Student: The target is small ribosomal subunit protein eS6 from Halorhabdus: MADFTVAVADPDTGDTYQVDVDGQNANRFMGREIGDDVAGSAVGLDGFTLSLTGGSDDAGRPLREDVRGPDLKSVLLEGGTGFNPDREGERKRVTVRGREVSDAVRQLNVRIVEHGEGDVAELLSDDE

The starting minibinder is: DEDEDEYEFSEDELDLLIFLDLFFSAFTPDEAEAFLRQNPDFLYRLARNYAPGESAAAVRARLRRVIRAYRRYLRRRRRRRQ

Co-folded model of the target and the binder:
């Protein structure tokens, strides 16, 4: 049975909210891919629309939109990015997970793309 | 002022930075910053997974360096959008 922690980003405020989902609500994410919409009712935001933006599995392998399916893939990344400019010419092989949600995933990231009625902070205030 | 940016990141530090870069690829800089503020336990667990034999103090020190560097990167992304 799937069990996810979902980070819900609200672009209107710039805040994020962490919501644990399981059971039928978690099943609403199964088989979806990065870029898909999901009904906000899956996280308690009835009338909102969410877009799946990313995630990671329990071992810290991030989901990648450009990798099909739910399985692991080894990709080669080049250094010299904005966070480590001194690594020009260095390449690093990393393992990522494909864009499709499966029961291997633990963290999902979503963004609100259409707001419904109500205040997001109040609607999600089970512990906040 | 920028001494930690001049240091070569260890492989464990680079793994964490790469994870953050990939994990936040769809986030705006503001959303990424909010996640970092609001989810310290997630980041700590990730850092421990990358270094299972190290003390909690060493893991936290590495995480602080990584997060400081990543926040500096996020600030550069904001300025490029002006």
């Amino acid at each position: 049975m799937a069990d996810f922690t979902v980070a819900v980003a609200d672009p209107d405020t710039g805040d994020t909210y962490q919501v644990d989902v399981d059971g039928q609500n978690a099943n609403r994410f199964m088989g979806r891919e990065i870029g898909d919409d999901v009904a906000g009712s899956a996280v308690g935001l009835d009338g909102f629309t969410l877009s799946l933006t990313g995630g990671s599995d329990d071992a810290g392998r991030p989901l990648r939109e450009d990798v099909r399916g739910p399985d692991l893939k080894s990709v080669l990344l080049e250094g010299g990015t904005g966070f480590n400019p001194d690594r020009e010419g260095e390449r690093k092989r990393v393992t990522v997970r494909g864009r499709e949600v499966s029961d291997a995933v633990r963290q999902l990231n979503v963004r609100i793309v259409e707001h419904g009625e109500g205040d997001v902070a109040e609607l999600l205030s089970d512990d906040e | 002022d920028e001494d930690e940016d001049e240091y070569e990141f260890s492989e464990d530090e680079l793994d964490l930075l790469i994870f953050l870069d990939l994990f936040f690829s769809a986030f705006t800089p503001d959303e990424a910053e909010a996640f970092l503020r609001q989810n310290p336990d997630f980041l700590y667990r990730l850092a421990r997974n990358y270094a299972p034999g190290e003390s909690a103090a060493a893991v936290r020190a590495r995480l602080r360096r990584v997060i400081r560097a990543y926040r500096r990167y996020l600030r550069r992304r904001r300025r490029r959008r002006q």

Tutor: The structures and effects on binding here are a model's predictions, presumably reasonable, but none is measured.

Student: If the starting design, our first reference, acquires D21→E and F35→I, which way does predicted binding move?

Tutor: Sharply downward. In the reference, binder D21 lies against target F83, and binder F35 covers target A7. The variant cannot be placed reliably on the target. A smaller isoleucine may leave A7 exposed, but either replacement could be responsible.

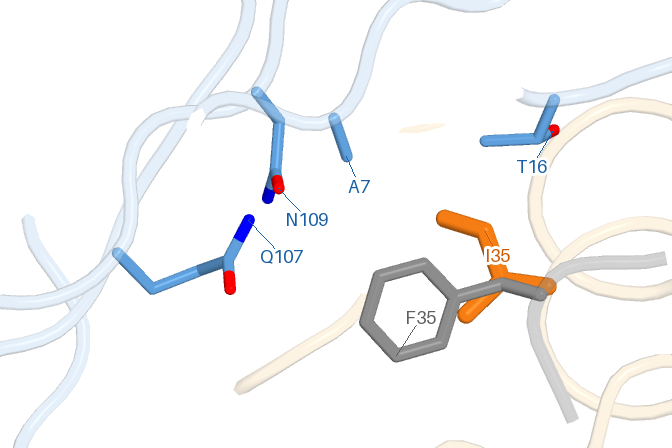
F35→I near target A7, T16, Q107 and N109, with the old side chain gray, the new one orange and target residues blue. Only one of the repeated predictions is pictured each time, with dashes for its possible hydrogen bonds; the text follows the consensus of the predictions, so the two can differ.

Student: Is a variant with A26→R and Q38→F expected to be a stronger binder or a weaker one?

Tutor: Neither; it is predicted to bind about equally, so the reference stays. The new loop arginine keeps the backbone hydrogen bond to target R111 and adds a salt bridge with target E65. Binder F38, however, gives up glutamine's hydrogen bonds to target T16 and only grazes it. The effects may cancel, or both may be small.

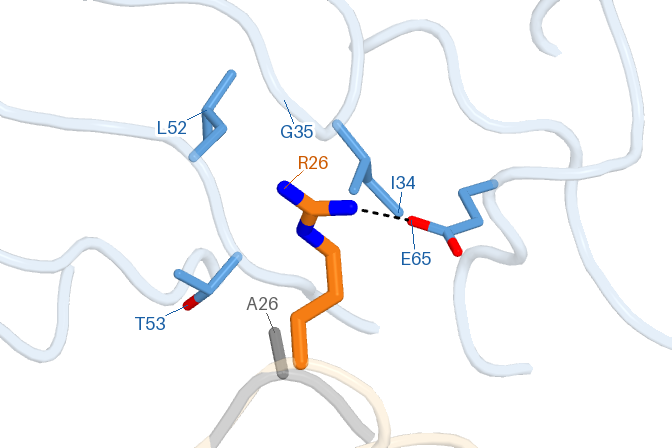
A26→R with target I34, T53 and E65.

Student: Are D21→M and F23→Q predicted to strengthen or weaken binding?

Tutor: To weaken it greatly, with no dependable bound arrangement. Binder F23, on helix 2, rests on target G55, S56, Q107 and N109. Glycine leaves a strand surface open to a flat ring, which polar glutamine probably covers poorly, though the change beside target F83 may also contribute.

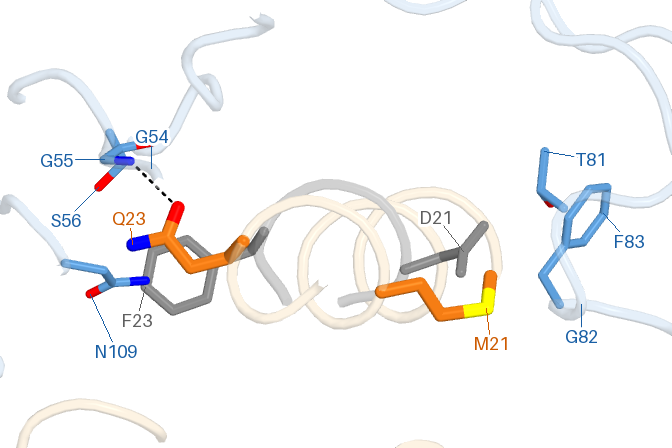
F23→Q and D21→M with target G55, S56, F83 and N109.

Student: Would you label D30→W with Y50→L a gain, a loss or neutral?

Tutor: A large predicted loss. Binder D30 only brushes target G14, whereas binder Y50, on helix 4, hydrogen-bonds to the backbone of target G60. Leucine has no hydroxyl for that bond. This is a plausible cause, but the variant's placement is too uncertain to clear the bulky tryptophan.

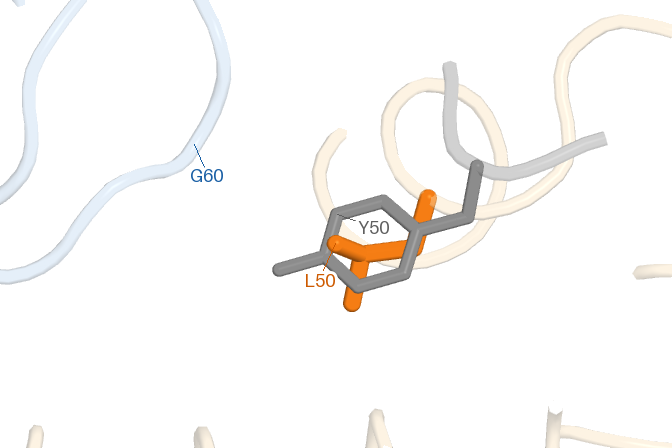
Y50→L beside target G60.

Student: Suppose the reference takes E11→Q and A34→P. Where does binding go?

Tutor: Far down, the model suggests, and it finds no convincing complex. Binder E11 forms a salt bridge with target K92, which neutral glutamine cannot preserve. Binder A34 hardly meets the target, but sits in helix 3, where proline could disrupt the backbone.

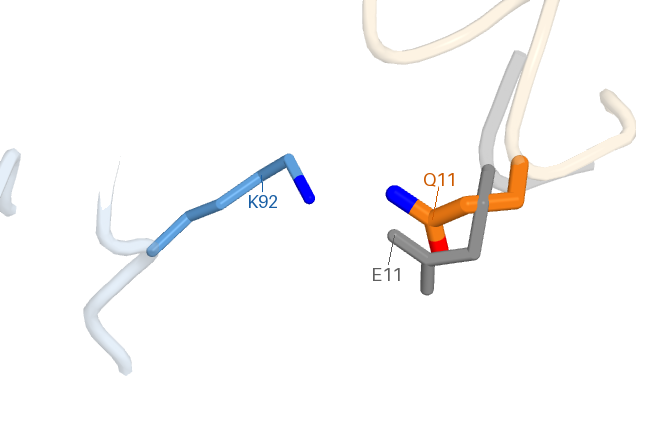
E11→Q beside target K92.

Student: Do E6→A and E8→K make a stronger binder or a weaker one?

Tutor: Predicted binding is about equivalent, and neither is kept. These positions near the binder's N-terminus make no lasting target contact before or after, which probably explains why even a charge reversal passes unnoticed.

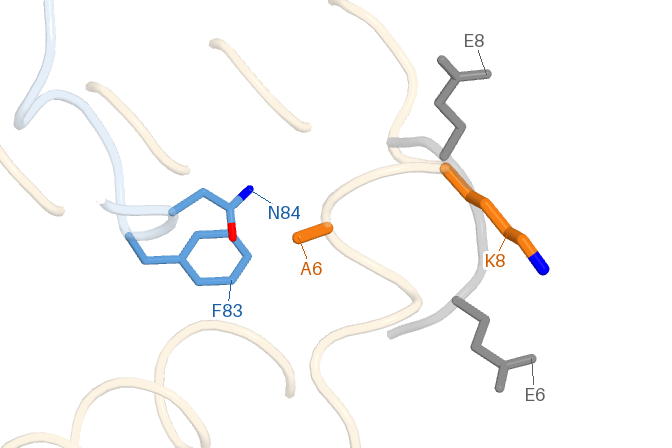
E6→A and E8→K near target F83 and N84, with the old binder laid onto the new pose.

Student: Should F19→L with L22→F strengthen or weaken binding?

Tutor: The prediction is a severe weakening. On helix 2, binder F19 covers target S56, G60 and P62, while binder L22 meets target P62 and R64. The variant has no trustworthy docking position. Exchanging the ring and the branched chain preserves composition, so shape seems to matter beyond hydrophobicity.

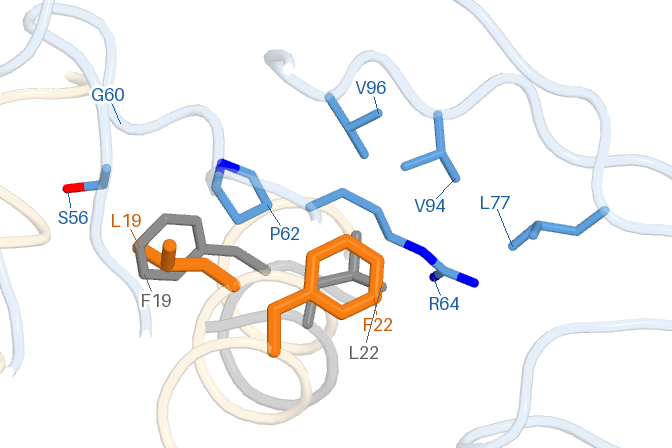
L22→F and F19→L with target S56, G60, P62 and R64.

Student: Gain, loss or neutral for I18→F and F23→H?

Tutor: A predicted loss, with the binding geometry left uncertain. Binder I18 leans on target K92, where phenylalanine may be too bulky. Histidine keeps a ring at binder position 23, but a smaller, more polar one that may suit target G55 and S56 less well.

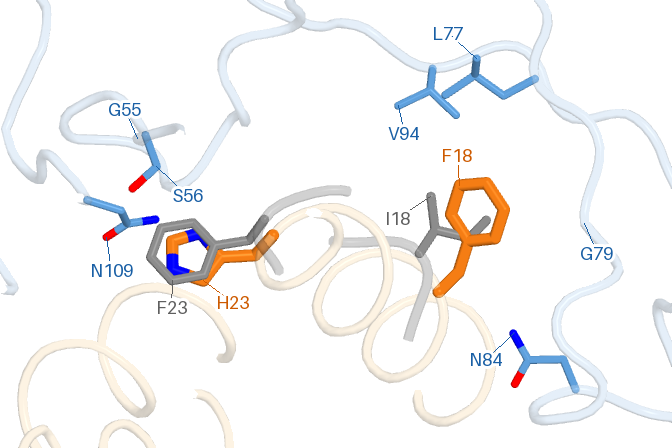
I18→F and F23→H with target G55, S56, L77, V94 and N109.

Student: If the reference acquires L22→I and Y73→H, which direction does binding take?

Tutor: Upward, by the prediction, and this becomes the reference. Binder I22 keeps target P62 and trades R64 for L77, a natural hydrophobic partner. Binder H73, on helix 5, touches target F83 as the tyrosine did. Nearby, binder F9 gains a backbone hydrogen bond to target N84, and binder L14 also reaches that residue, while binder D21 leaves target F83. The gain may reflect this wider resettling, and neither replacement can claim it alone.

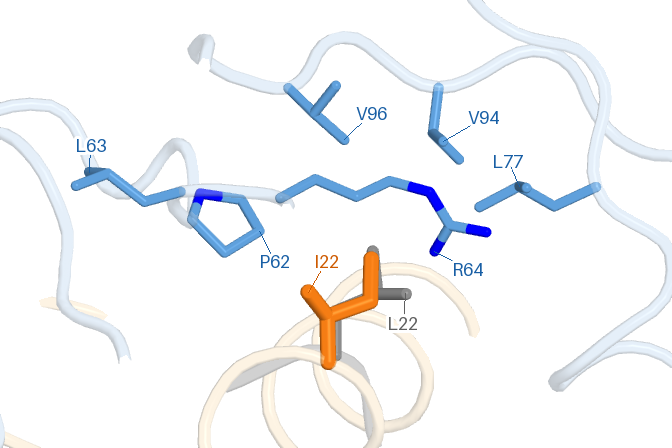
L22→I with target P62, R64, L77, V94 and V96.

Student: Stronger or weaker with F19→W and F23→M?

Tutor: Weaker, in the model. Binder W19 keeps target S56, G60 and P62, even adding a hydrogen bond to S56, and binder M23 retains all of phenylalanine's partners. The contacts therefore don't explain the drop, although the two phenylalanines may simply fit more snugly.

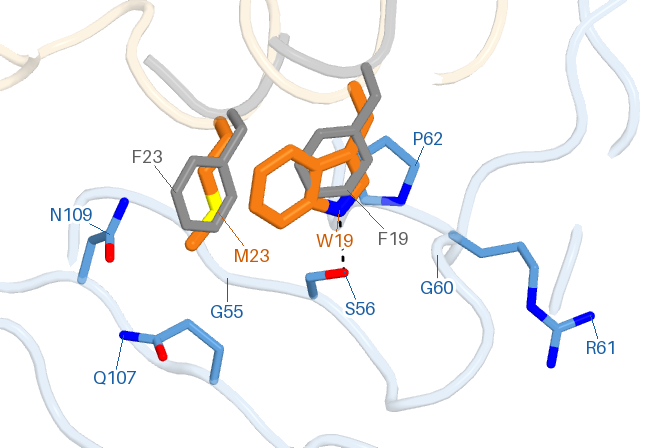
F23→M and F19→W with target G55, S56, G60, P62, Q107 and N109.

Student: Are D15→E and I22→P predicted to strengthen binding or weaken it?

Tutor: To weaken it drastically, leaving no reliable complex. Binder D15 pairs with target K92, and glutamate keeps the charge at a longer reach. Proline is the likelier culprit, since it could bend helix 2 while removing isoleucine's fit against target P62 and L77.

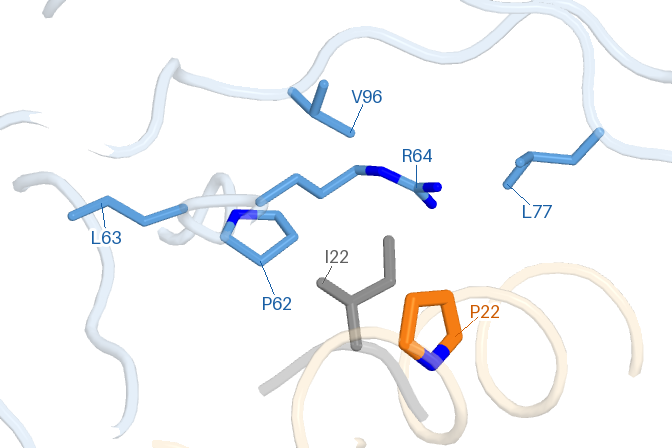
I22→P with target P62, R64 and L77.

Student: How would you label E31→F with A34→K?

Tutor: As a large computed loss. On helix 3, binder F31 still touches target A9, G14 and T16, but lacks glutamate's salt bridge with target R111. Binder K34 makes a new one with target D15. Salt bridges appear not to be interchangeable here, with the one to R111 perhaps worth more.

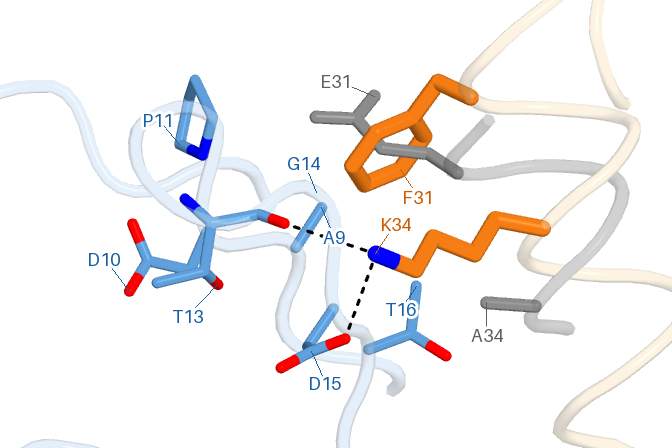
E31→F and A34→K with target A9, G14, D15 and T16.

Student: Give the reference I22→A and F35→Y. Which way does binding move?

Tutor: Steeply down, most likely, as the model cannot settle on a bound position. Alanine is probably too short to fill the binder's place against target P62 and L77. Tyrosine adds a hydroxyl where binder F35 meets target A7 and Q107, possibly with no room or partner for it.

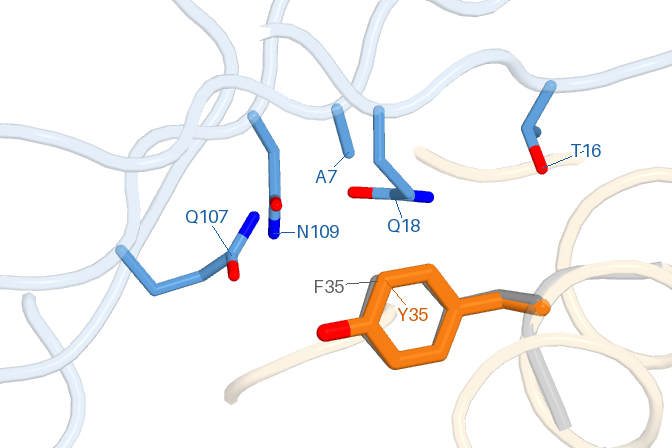
F35→Y near target A7, T16, Q107 and N109, with the variant laid onto the earlier design's pose.

Student: Do F27→M and N39→F give a stronger binder or a weaker one?

Tutor: A stronger one is predicted, and both enter the reference. Binder M27 keeps the contact with target N109. Binder N39, in a loop, touched only target Q18, while F39 spreads over A7, T16 and Q18. Covering more of those strands plausibly helps, though the pair is not separated. Binder I22 also picks up target R64 as a few other contacts slip away.

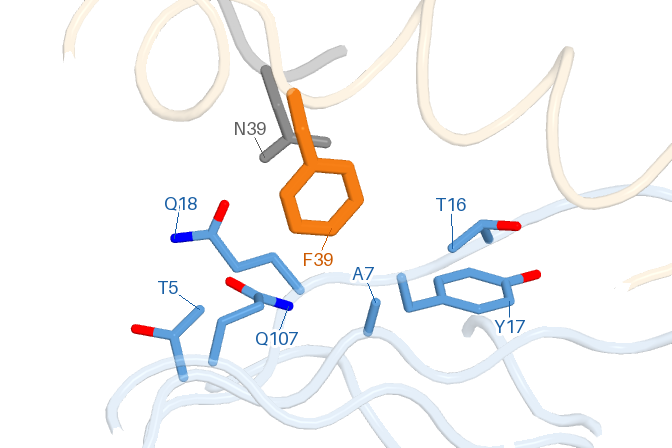
N39→F with target A7, T16 and Q18.

Student: Would M27→Q and N49→L strengthen or weaken binding?

Tutor: They are predicted to weaken it greatly, with no credible placement. Glutamine puts a polar amide where the binder's methionine lay against target N109. Leucine removes the hydrogen bond from binder N49, on helix 4, to the backbone of target D58. This step alone cannot tell which matters.

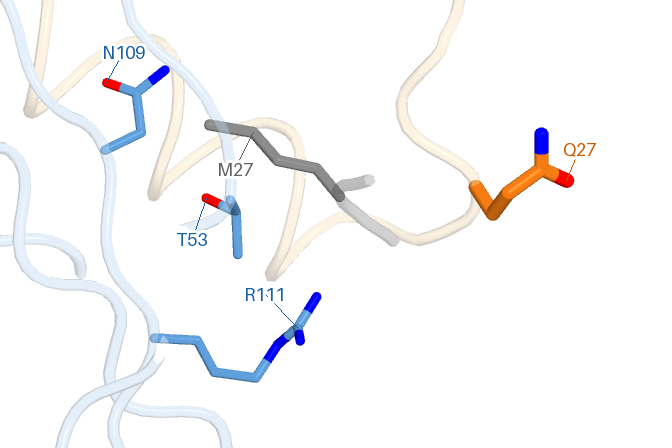
M27→Q near target T53, N109 and R111, with the variant laid onto the earlier design's pose.

Student: Gain, loss or neutral for Q38→N with N49→L?

Tutor: A predicted gain, and both are kept. Binder L49 replaces the hydrogen bond to target D58 with nonpolar contact at target A59. The shorter binder N38 loses its bond to target T16 and just skims it. The leucine's packing may outweigh those lost bonds. Since L49 is tolerated here, M27→Q becomes the main suspect in the previous step.

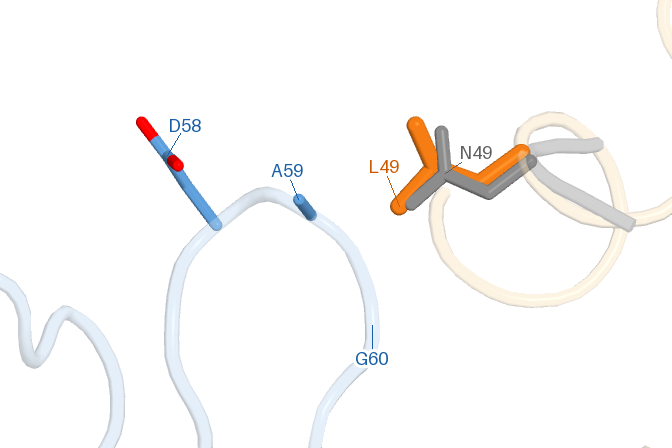
N49→L with target D58, A59 and G60.

Student: Which design is best overall?

Tutor: This latest reference, carrying L22→I, F27→M, Q38→N, N39→F, N49→L and Y73→H. Its modelled interface is confident, and it is predicted to bind far better than the start.

Its sequence is: DEDEDEYEFSEDELDLLIFLDIFFSAMTPDEAEAFLRNFPDFLYRLARLYAPGESAAAVRARLRRVIRAYRRHLRRRRRRRQ

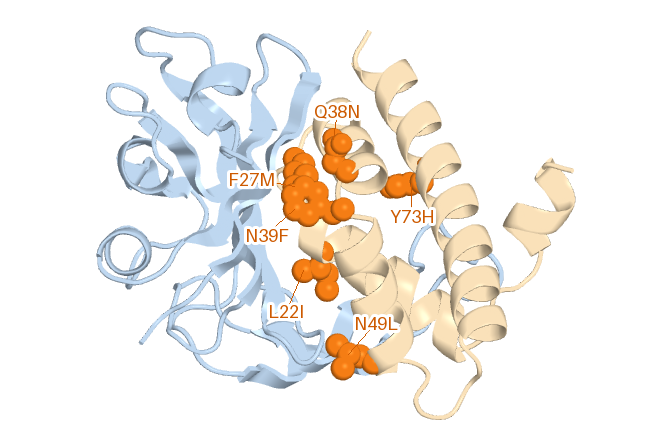
The final complex, with the target pale blue, the binder pale orange and side chains that differ from the start as orange spheres.

Student: So what does this target want from a binder?

Tutor: The predictions favor a closely fitted hydrophobic face, with the caution that every replacement came paired. On binder helix 2, that means phenylalanines at 19 and 23 over the target's G55, S56, G60 and P62, and isoleucines at 18 and 22, against target L77 and V94 and against P62 and R64 respectively. Binder F35 and F39 cover the strands around target A7, a nonpolar residue at 27 meets target N109, and L49 meets target A59. Binder F9, L17, D21, Y70 and H73 surround target F83.

They also favor keeping the acids, binder E11 and D15 for target K92 and binder E31 for target R111, along with binder Y50's hydrogen bond to target G60. Binder positions 6, 8 and 38 look more forgiving. The changes to avoid, by these predictions, are prolines within helices, polar side chains at 23 or 27, removal of those acids, and resizing the closely packed residues at 19, 22 and 35.